Target, a DUF4440 domain-containing protein from Flavobacteriaceae: MKTKPQYITILLLLTIVGSAFAQKSADLSIKTEIELAVAKEQNAFKNGDCDTVLSMMDDDITFLANGNKVPSKQVIGTFCNSMPRPFKTPLSDNIEVFPLTNTSAYTIRTLEFSKDDTTNIQELVTKIWKKTDGIWKITHLHSTAKKMNAN

Starting binder, a 70-residue minibinder: MKEKEEAKAKFIEKFLEEMLEFLEKFIEEKRKDYEGESPEEFKEAVSKLIKQMLQSLEVAMDMFDYYYEE

Folding the sequences together gives this model.
Amino acid sequence: MKTKPQYITILLLLTIVGSAFAQKSADLSIKTEIELAVAKEQNAFKNGDCDTVLSMMDDDITFLANGNKVPSKQVIGTFCNSMPRPFKTPLSDNIEVFPLTNTSAYTIRTLEFSKDDTTNIQELVTKIWKKTDGIWKITHLHSTAKKMNAN
Amino acid sequence: MKEKEEAKAKFIEKFLEEMLEFLEKFIEEKRKDYEGESPEEFKEAVSKLIKQMLQSLEVAMDMFDYYYEE
């Protein structure tokens, strides 16, 4: 008894639907992994665990800050070690996660800090994340800041 | 206010101490390169690093103001 064409069509549709669920599930898994990596890095930085912060960055990380190229991740470590704690609590702190592949993503963090009674500072931070040997690390960091009118 | 300015001065001092150590290590590593760069290439590499370090200090002083809890 030969297979009817309608069974091939039904099997094809089930394969298409299954592939869509697998891709959505994989995207949610990557987003969750990045969210955990972000939390780990942010908590380490806030608490002065600068060894952890640096361990989450590629040795050849590229870093741009307000139109300047920062020369190495050593400078990031120096800032982390030199900065007193606790940090100022931001007025707002939002992060968006954008998976690209199973091993790459970027994040955009939007921070707003009070500077004084008339001025706030908005910082926008883009990080590019790459998974190497099962570990998510930052490969590129770009930070800009601008003054905002406080109400 | 006075507390913030004192804390910022200590931050700058500590930042500069570590940057000077980094510069010293960079210079030492460049001197160890036996087949290395011409005197002009050495001067350019060191000058570029110093410029980038000064720009990094300026950025760091701004970021201090963002994150410092009064």
């Amino acid at each position: 008894m030969k297979t009817k064409p309608q069974y091939i069509t039904i099997l094809l549709l089930l394969t298409i639907v299954g592939s869509a669920f697998a891709q959505k599930s994989a995207d949610l898994s990557i987003k969750t992994e990045i969210e955990l990596a972000v939390a780990k890095e942010q908590n380490a930085f806030k608490n002065g665990d600068c060894d952890t912060v640096l361990s989450m960055m590629d040795d050849d990380i590229t870093f741009l800050a307000n139109g300047n190229k920062v020369p190495s991740k050593q400078v990031i470590g120096t800032f982390c070690n030199s900065m007193p704690r606790p940090f100022k609590t931001p007025l707002s702190d939002n992060i968006e996660v954008f998976p690209l592949t199973n091993t790459s993503a970027y994040t955009i963090r939007t921070l707003e800090f009070s500077k004084d009674d008339t001025t706030n500072i908005q910082e926008l931070v883009t990080k590019i994340w790459k998974k190497t040997d099962g570990i998510w690390k930052i490969t590129h960091l770009h930070s800009t800041a601008k003054k905002m009118n406080a109400n | 206010m006075k507390e913030k300015e004192e804390a910022k001065a200590k931050f700058i001092e500590k930042f500069l101490e570590e940057m000077l150590e980094f510069l010293e290590k960079f210079i030492e590593e460049k001197r160890k390169d036996y087949e290395g760069e011409s005197p002009e290439e050495f001067k350019e590499a060191v000058s570029k690093l110093i410029k980038q370090m000064l720009q990094s200090l300026e950025v760091a002083m701004d970021m201090f103001d963002y994150y410092y809890e009064e």

The site centred on a helical stretch of the target bearing Gln74, Val75, Thr78, Phe79 and Ser82. On one side lay Ala65 and the loop residues Asn66, Asn68 and Pro71. On the other lay a loop with Met83, Pro84, Phe87 and Lys88, and strands presenting Phe113, Ile121, Glu123 and Ala145. The binder's first helix rested on the helical stretch, while its second ran across the site from one side to the other.

All structures and effects described here came from computation, with no experiment behind them. Each trial altered the best design so far, the incumbent, and was compared with it. Changes always refer to binder residues.

In trial 1, the binding prediction for Leu49Ile was no change. Both isomers packed against target Pro71 from the second helix, so the branch point seemed to matter little. A backbone hydrogen bond from binder Asp65 to target Lys88 disappeared without evident cost.

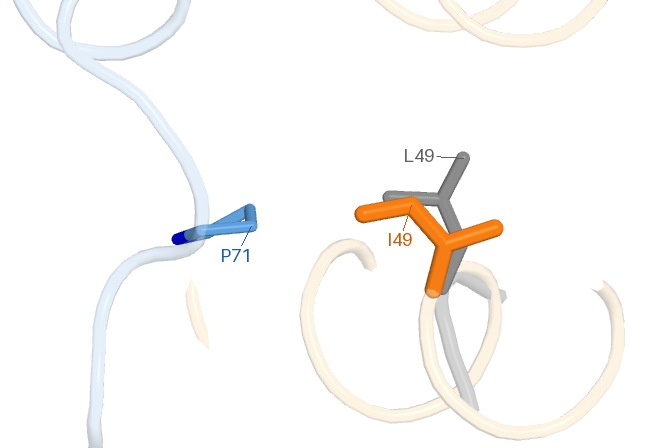
Leu49Ile beside target Pro71, with the old side chain in gray, the new one in orange and the target in blue. In every panel, a dashed line is a polar contact in that particular model; a bond that most other predictions lack is treated as absent in the text.

With Lys14Glu/Leu49Asp/Ser56Arg/Tyr66Ser in trial 2, the binder was expected to fall far below the incumbent. No reliable bound arrangement emerged. Previously, Lys14 had hydrogen-bonded to the backbone of target Asn81, Leu49 and Ser56 had touched target Pro71 and Val75, and Tyr66 had covered target Phe113, Ile121 and Ala145. Putting charges against nonpolar surface and removing a ring could both have hurt, but no single change could be blamed.

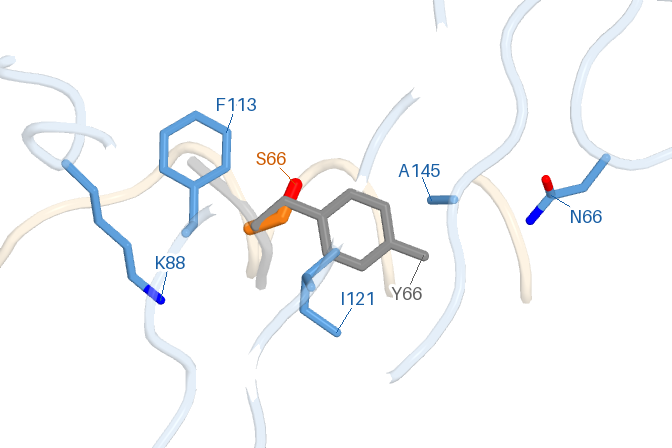
Tyr66Ser with target Asn66, Lys88, Phe113, Ile121 and Ala145.

Trial 3 examined Phe15His/Gln55Asp/Val59His/Phe64Trp. Predicted binding was greatly diminished, and the model could not place the binder with confidence. Phe15 had lain on target Thr78 and Phe79, Gln55 and Val59 near target Asn68, and Phe64 on target Met83 and Pro84. A more polar ring at 15 or a bulkier one at 64 might have spoiled the packing, though the effects were inseparable.

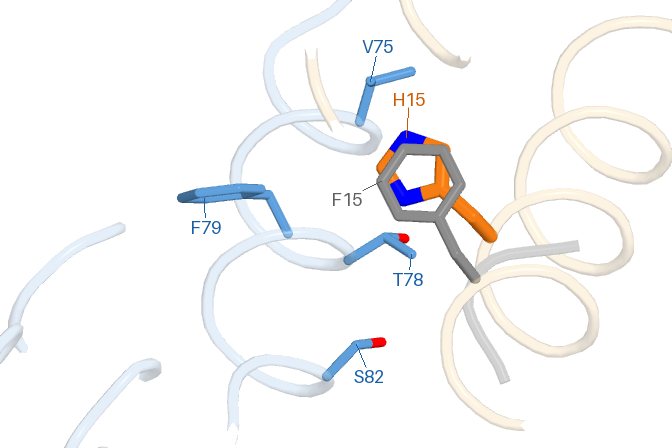
Phe15His with target Val75, Thr78, Phe79 and Ser82.

For Phe64Met in trial 4, the computed result was a loss. The phenylalanine, late in the second helix, had packed on target Met83 and Pro84, whereas methionine only grazed Met83. New contacts elsewhere, including binder Tyr67 with target Phe45, did not compensate. A flexible chain apparently covered this patch less well than a flat ring.

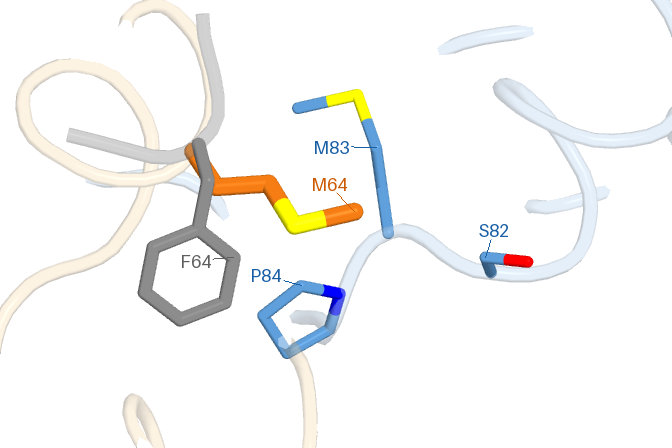
Phe64Met with target Ser82, Met83 and Pro84.

Carrying Phe64Glu in trial 5, the binder was predicted to underperform the incumbent by a wide margin. Glutamate reached target Pro84 but not Met83, and binder Phe11 lost contact with target Phe79. Binder Tyr66 gained a hydrogen bond to target Glu123, but that was not enough. The likely explanation was the loss of the ring, compounded by the cost of holding a charge against nonpolar side chains.

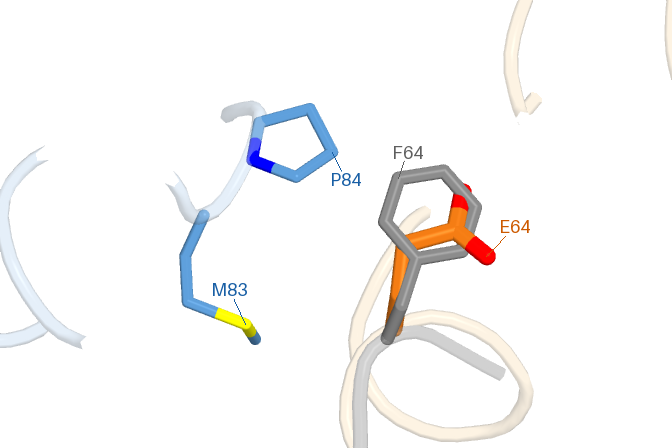
Phe64Glu with target Met83 and Pro84.

Trial 6 tested Phe22Ile, which enhanced modelled binding. On the first helix, phenylalanine had touched only target Gln74, while isoleucine also packed on Val75. The compact, branched hydrophobe seemed to fit this part of the target helix better. Binder Lys14 and Glu69 also picked up contacts with target Asn81 and Pro86, respectively. This design became the incumbent.

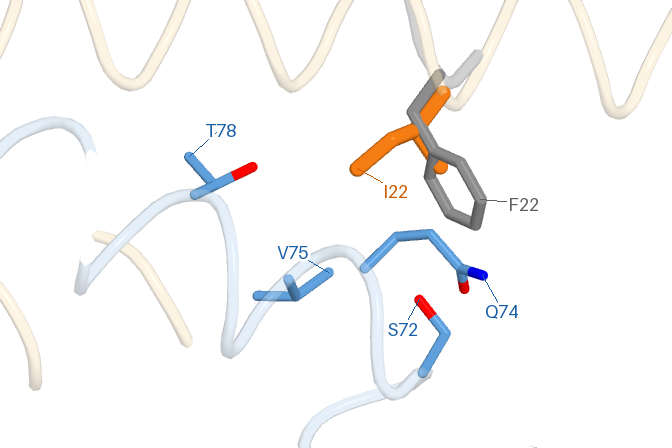
Phe22Ile with target Ser72, Gln74, Val75 and Thr78.

The prediction for Val59Asn in trial 7 was essentially no change. Valine's packing on target Ala65 gave way to a hydrogen bond with target Asn66. At this partly polar edge of the site the exchange appeared to be an even one, and valine stayed.

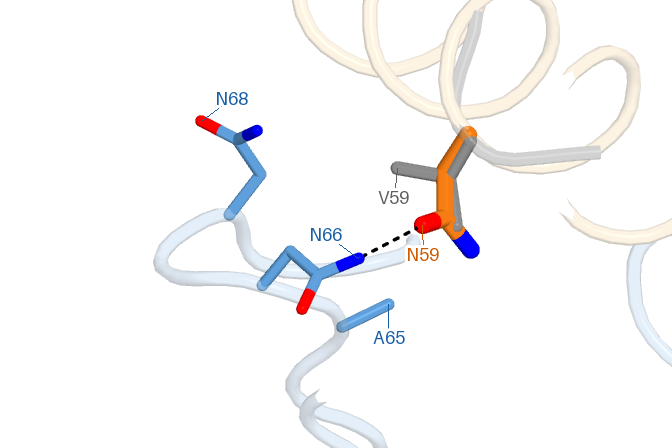
Val59Asn with target Ala65, Asn66 and Asn68.

With Phe15Met/Gln55Asn/Val59Asp/Tyr66Glu in trial 8, the binder was expected to outbind the incumbent. Met15 kept the contacts with target Thr78 and Phe79 and added Ser82. Asn55 added a hydrogen bond to its packing on target Asn68, while Asp59 only brushed that region. Glu66 gave up most of the tyrosine's packing, retaining target Ile121, and formed a backbone hydrogen bond to target Lys88, though it sat near the like charge of target Glu123.

Binder Met63 and Tyr67 also gained contacts with target Glu123 and Met83, respectively. The new packing and hydrogen bonds may have outweighed the drawbacks, but the credit belonged to the set, and all four changes were carried forward.

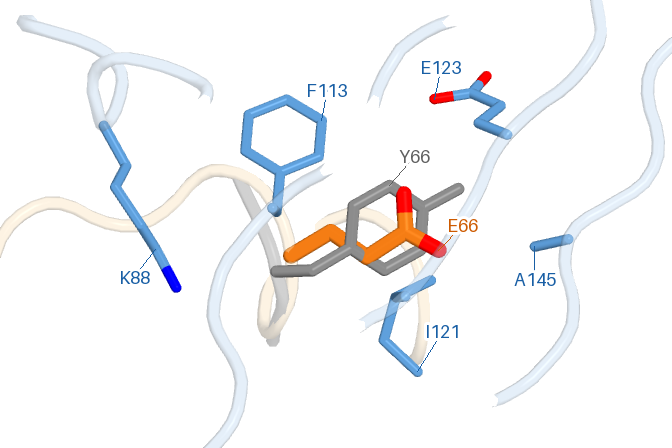
Tyr66Glu with target Lys88, Phe113, Ile121, Glu123 and Ala145.

Trial 9 examined Met53Leu, and predicted binding was unaffected. Methionine had skimmed target Pro71 and Val75 from the second helix. Leucine settled more firmly on Pro71, but binder Tyr67 lost its contact with target Met83. With no net benefit, methionine was retained.

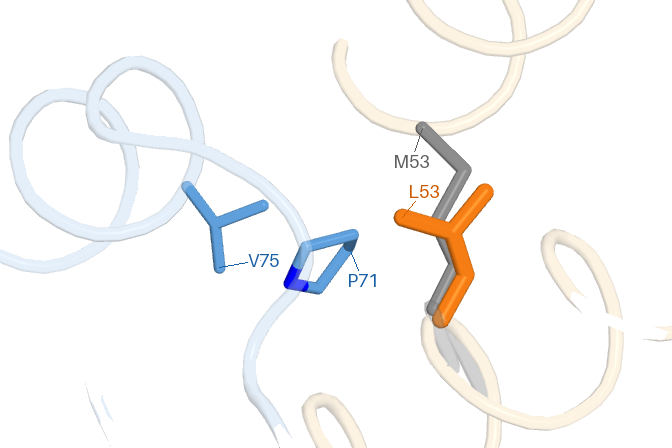
Met53Leu with target Pro71 and Val75.

For Ile22Thr in trial 10, the computed result was a large loss. Threonine hydrogen-bonded to target Gln74 but gave up isoleucine's packing on Gln74 and Val75. Along the same helix, binder Lys14 lost its bond to target Asn81 and binder Met15 its contact with target Ser82. Both isoleucine and threonine branch at the beta carbon, so the position seemed to need nonpolar bulk as well as shape.

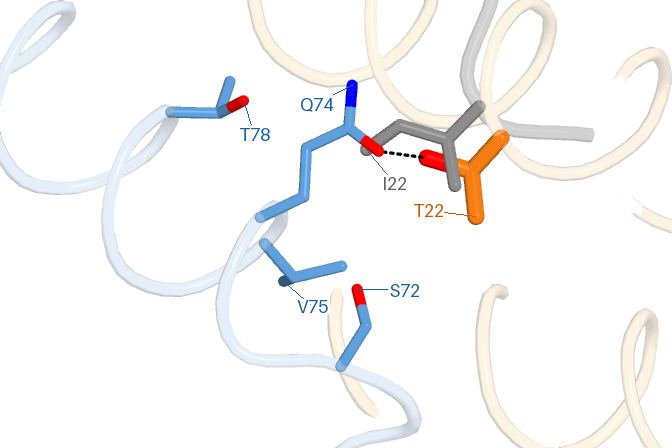
Ile22Thr with target Ser72, Gln74, Val75 and Thr78.

Given Phe11His/Glu18Asp/Ile22Gln/Glu69His in trial 11, the binder was predicted to trail the incumbent by far, and no dependable complex was obtained. Phe11 had packed on target Phe79, Ser82 and Met83, Glu18 had hydrogen-bonded to target Thr78, and Glu69 had touched target Lys88. Making both Phe11 and Ile22 polar plausibly undermined the first helix's hydrophobic face. That fitted trial 10, although this combination isolated nothing.

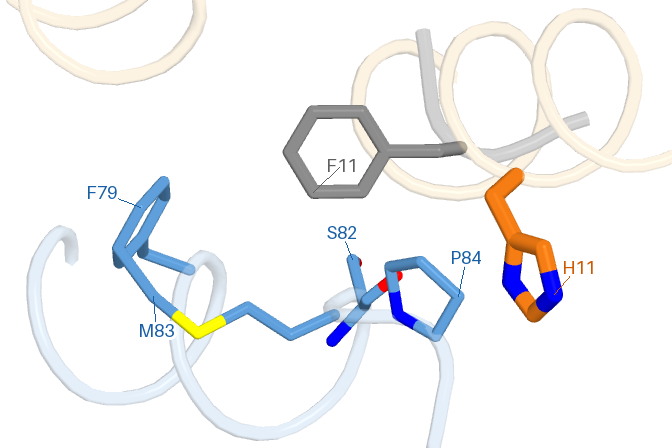
Phe11His with target Phe79, Ser82, Met83 and Pro84.

Trial 12 tested Glu6Arg, which left modelled binding about the same. Neither side chain, early in the first helix, made lasting contact with the target, which probably explained why reversing the charge mattered so little.

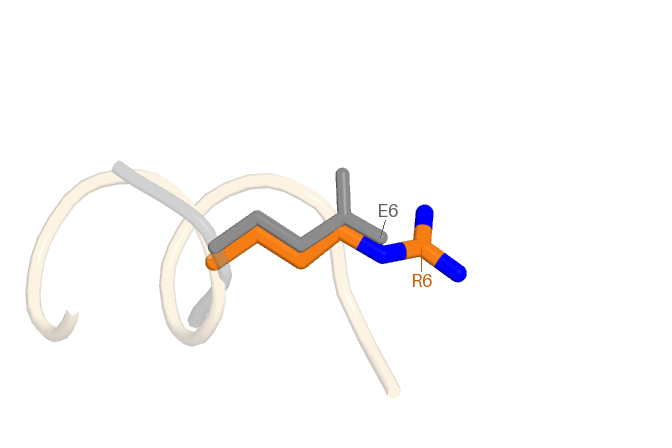
Glu6Arg, with no target residue near enough to be drawn.

In trial 13, the prediction for Met53Leu/Asp59Asn/Met63Ala/Glu66Arg was no appreciable change. Leu53 packed on target Pro71, and Asn59 hydrogen-bonded to target Asn66 and the backbone of target Ala65. Arg66 formed a salt bridge with target Glu123 and reached target Phe113, while Ala63 kept target Phe79 but lost Glu123. Meanwhile, the first helix lost its hydrogen bonds to target Thr78 and Asn81. Gains and losses may have cancelled, and the set was not kept.

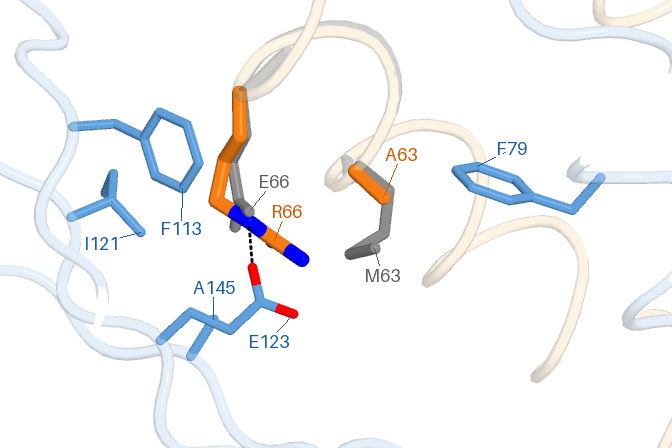
Glu66Arg and Met63Ala with target Phe79, Phe113, Ile121, Glu123 and Ala145.

With Lys25Asp in trial 14, the binder was expected to track the incumbent closely. This first-helix position had no persistent target contact with either residue, so its charge appeared unimportant to the interface.

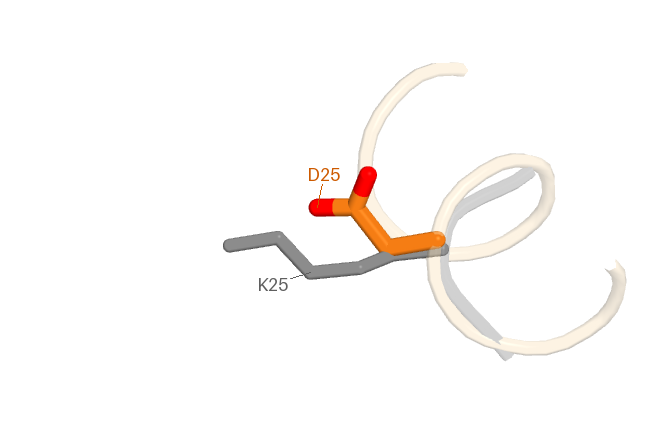
Lys25Asp, with no target residue within drawing range.

Trial 15 examined Tyr67Arg, and predicted binding was largely unaffected. At the end of the second helix, arginine preserved tyrosine's packing on target Met83, Phe87 and Phe113 and its backbone hydrogen bond with target Lys88. The hydrogen bond to target Glu123 became a salt bridge. Arginine's long stem and flat, charged tip apparently filled both of tyrosine's roles without improving on them, and tyrosine stayed.

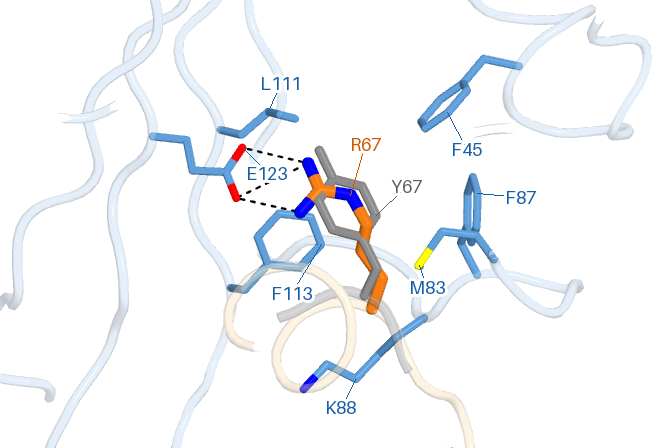
Tyr67Arg with target Phe45, Met83, Phe87, Lys88, Leu111, Phe113 and Glu123.

For Glu18Gly in trial 16, the computed result was a gain. Glutamate had packed on and hydrogen-bonded to target Thr78, which glycine scarcely reached, and binder Lys14 lost its bond to the backbone of target Asn81. The contacts did not explain the improvement. Removing a charged side chain from between the helices might have eased crowding or the cost of shedding water, despite glycine's usual tendency to weaken helices. The design became the incumbent.

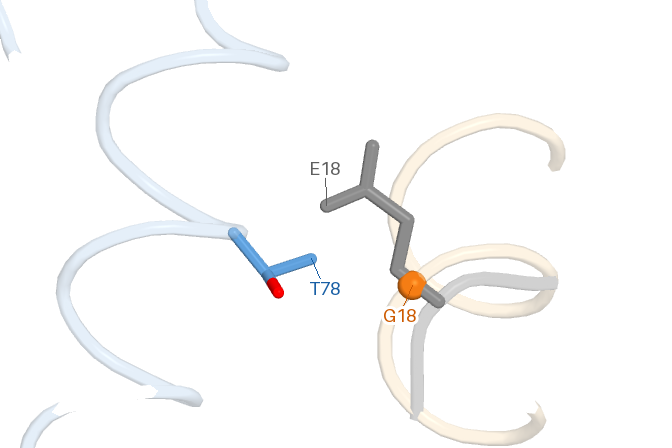
Glu18Gly with target Thr78.

Carrying Glu66Arg alone in trial 17, the binder was predicted to stay level with the incumbent. Arginine replaced the like-charge approach to target Glu123 with a salt bridge, kept target Ile121 and added packing on target Phe113. However, the position's backbone bond to target Lys88 went, as did the contact of binder Met63 with target Glu123. An exposed salt bridge may have been worth little more than what it displaced, and glutamate remained.

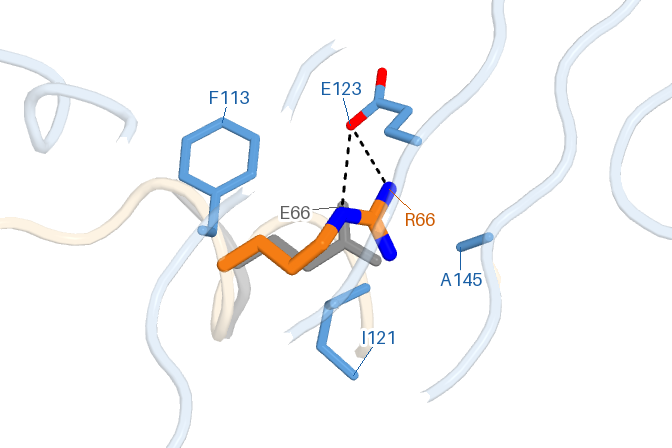
Glu66Arg with target Phe113, Ile121, Glu123 and Ala145.

Trial 18 tested Leu49Tyr, which made no real difference to modelled binding. Tyrosine packed on target Pro71 as leucine had, and found no further partner. Together with the isoleucine result, this suggested a contact that accepted several shapes of side chain.

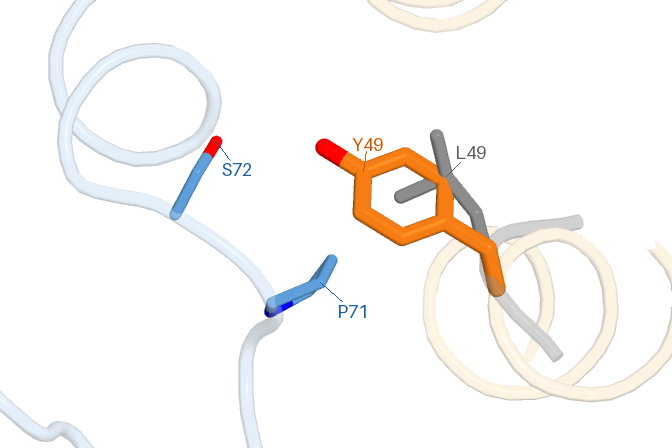
Leu49Tyr with target Pro71 and Ser72.

The best design overall was the one from trial 16, carrying Phe15Met/Glu18Gly/Phe22Ile/Gln55Asn/Val59Asp/Tyr66Glu. It was predicted to bind far better than the starting design, with a confidently modelled interface.

Final binder: MKEKEEAKAKFIEKMLEGMLEILEKFIEEKRKDYEGESPEEFKEAVSKLIKQMLNSLEDAMDMFDEYYEE

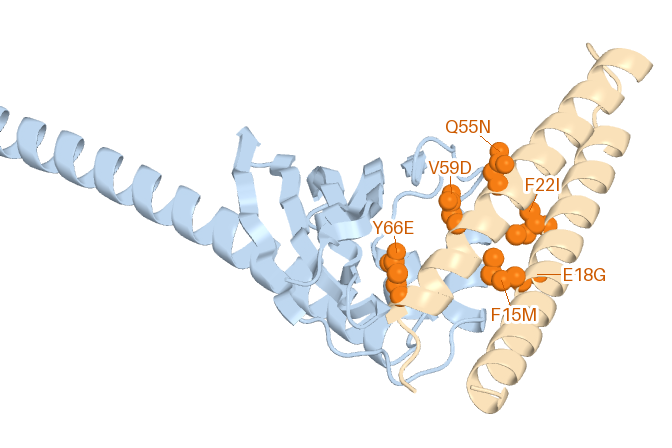
The final complex, with the target in pale blue, the binder in pale orange and the side chains that differ from the start as orange spheres.

Taken together, the predictions favored hydrophobic packing along the target helix and the loop after it. The clearest preferences were for isoleucine at binder position 22, against target Gln74 and Val75, and phenylalanine at 64, against target Met83 and Pro84. Binder Phe11 and Met15 completed this face over target Phe79 and Ser82, although neither position was varied alone. Between binder positions 15 and 22, glycine at 18 was preferred to glutamate opposite target Thr78.

Around that core, the models allowed more freedom. Binder position 67 took tyrosine or arginine, each able to pack on target Phe87 and Phe113 while offering a polar tip to Glu123. Position 66 took either charge, and short polar residues at 55 and 59 were compatible with target Asn66 and Asn68. Position 49 accepted leucine, isoleucine or tyrosine on target Pro71, and charge reversals at 6 and 25 were neutral.

The predictions argued most strongly against a polar residue at 22, replacing the ring at 64 with a flexible or charged chain, and making several hydrophobic contacts polar at once. New hydrogen bonds and salt bridges did not by themselves improve predicted binding, and they did not repay lost packing in the core.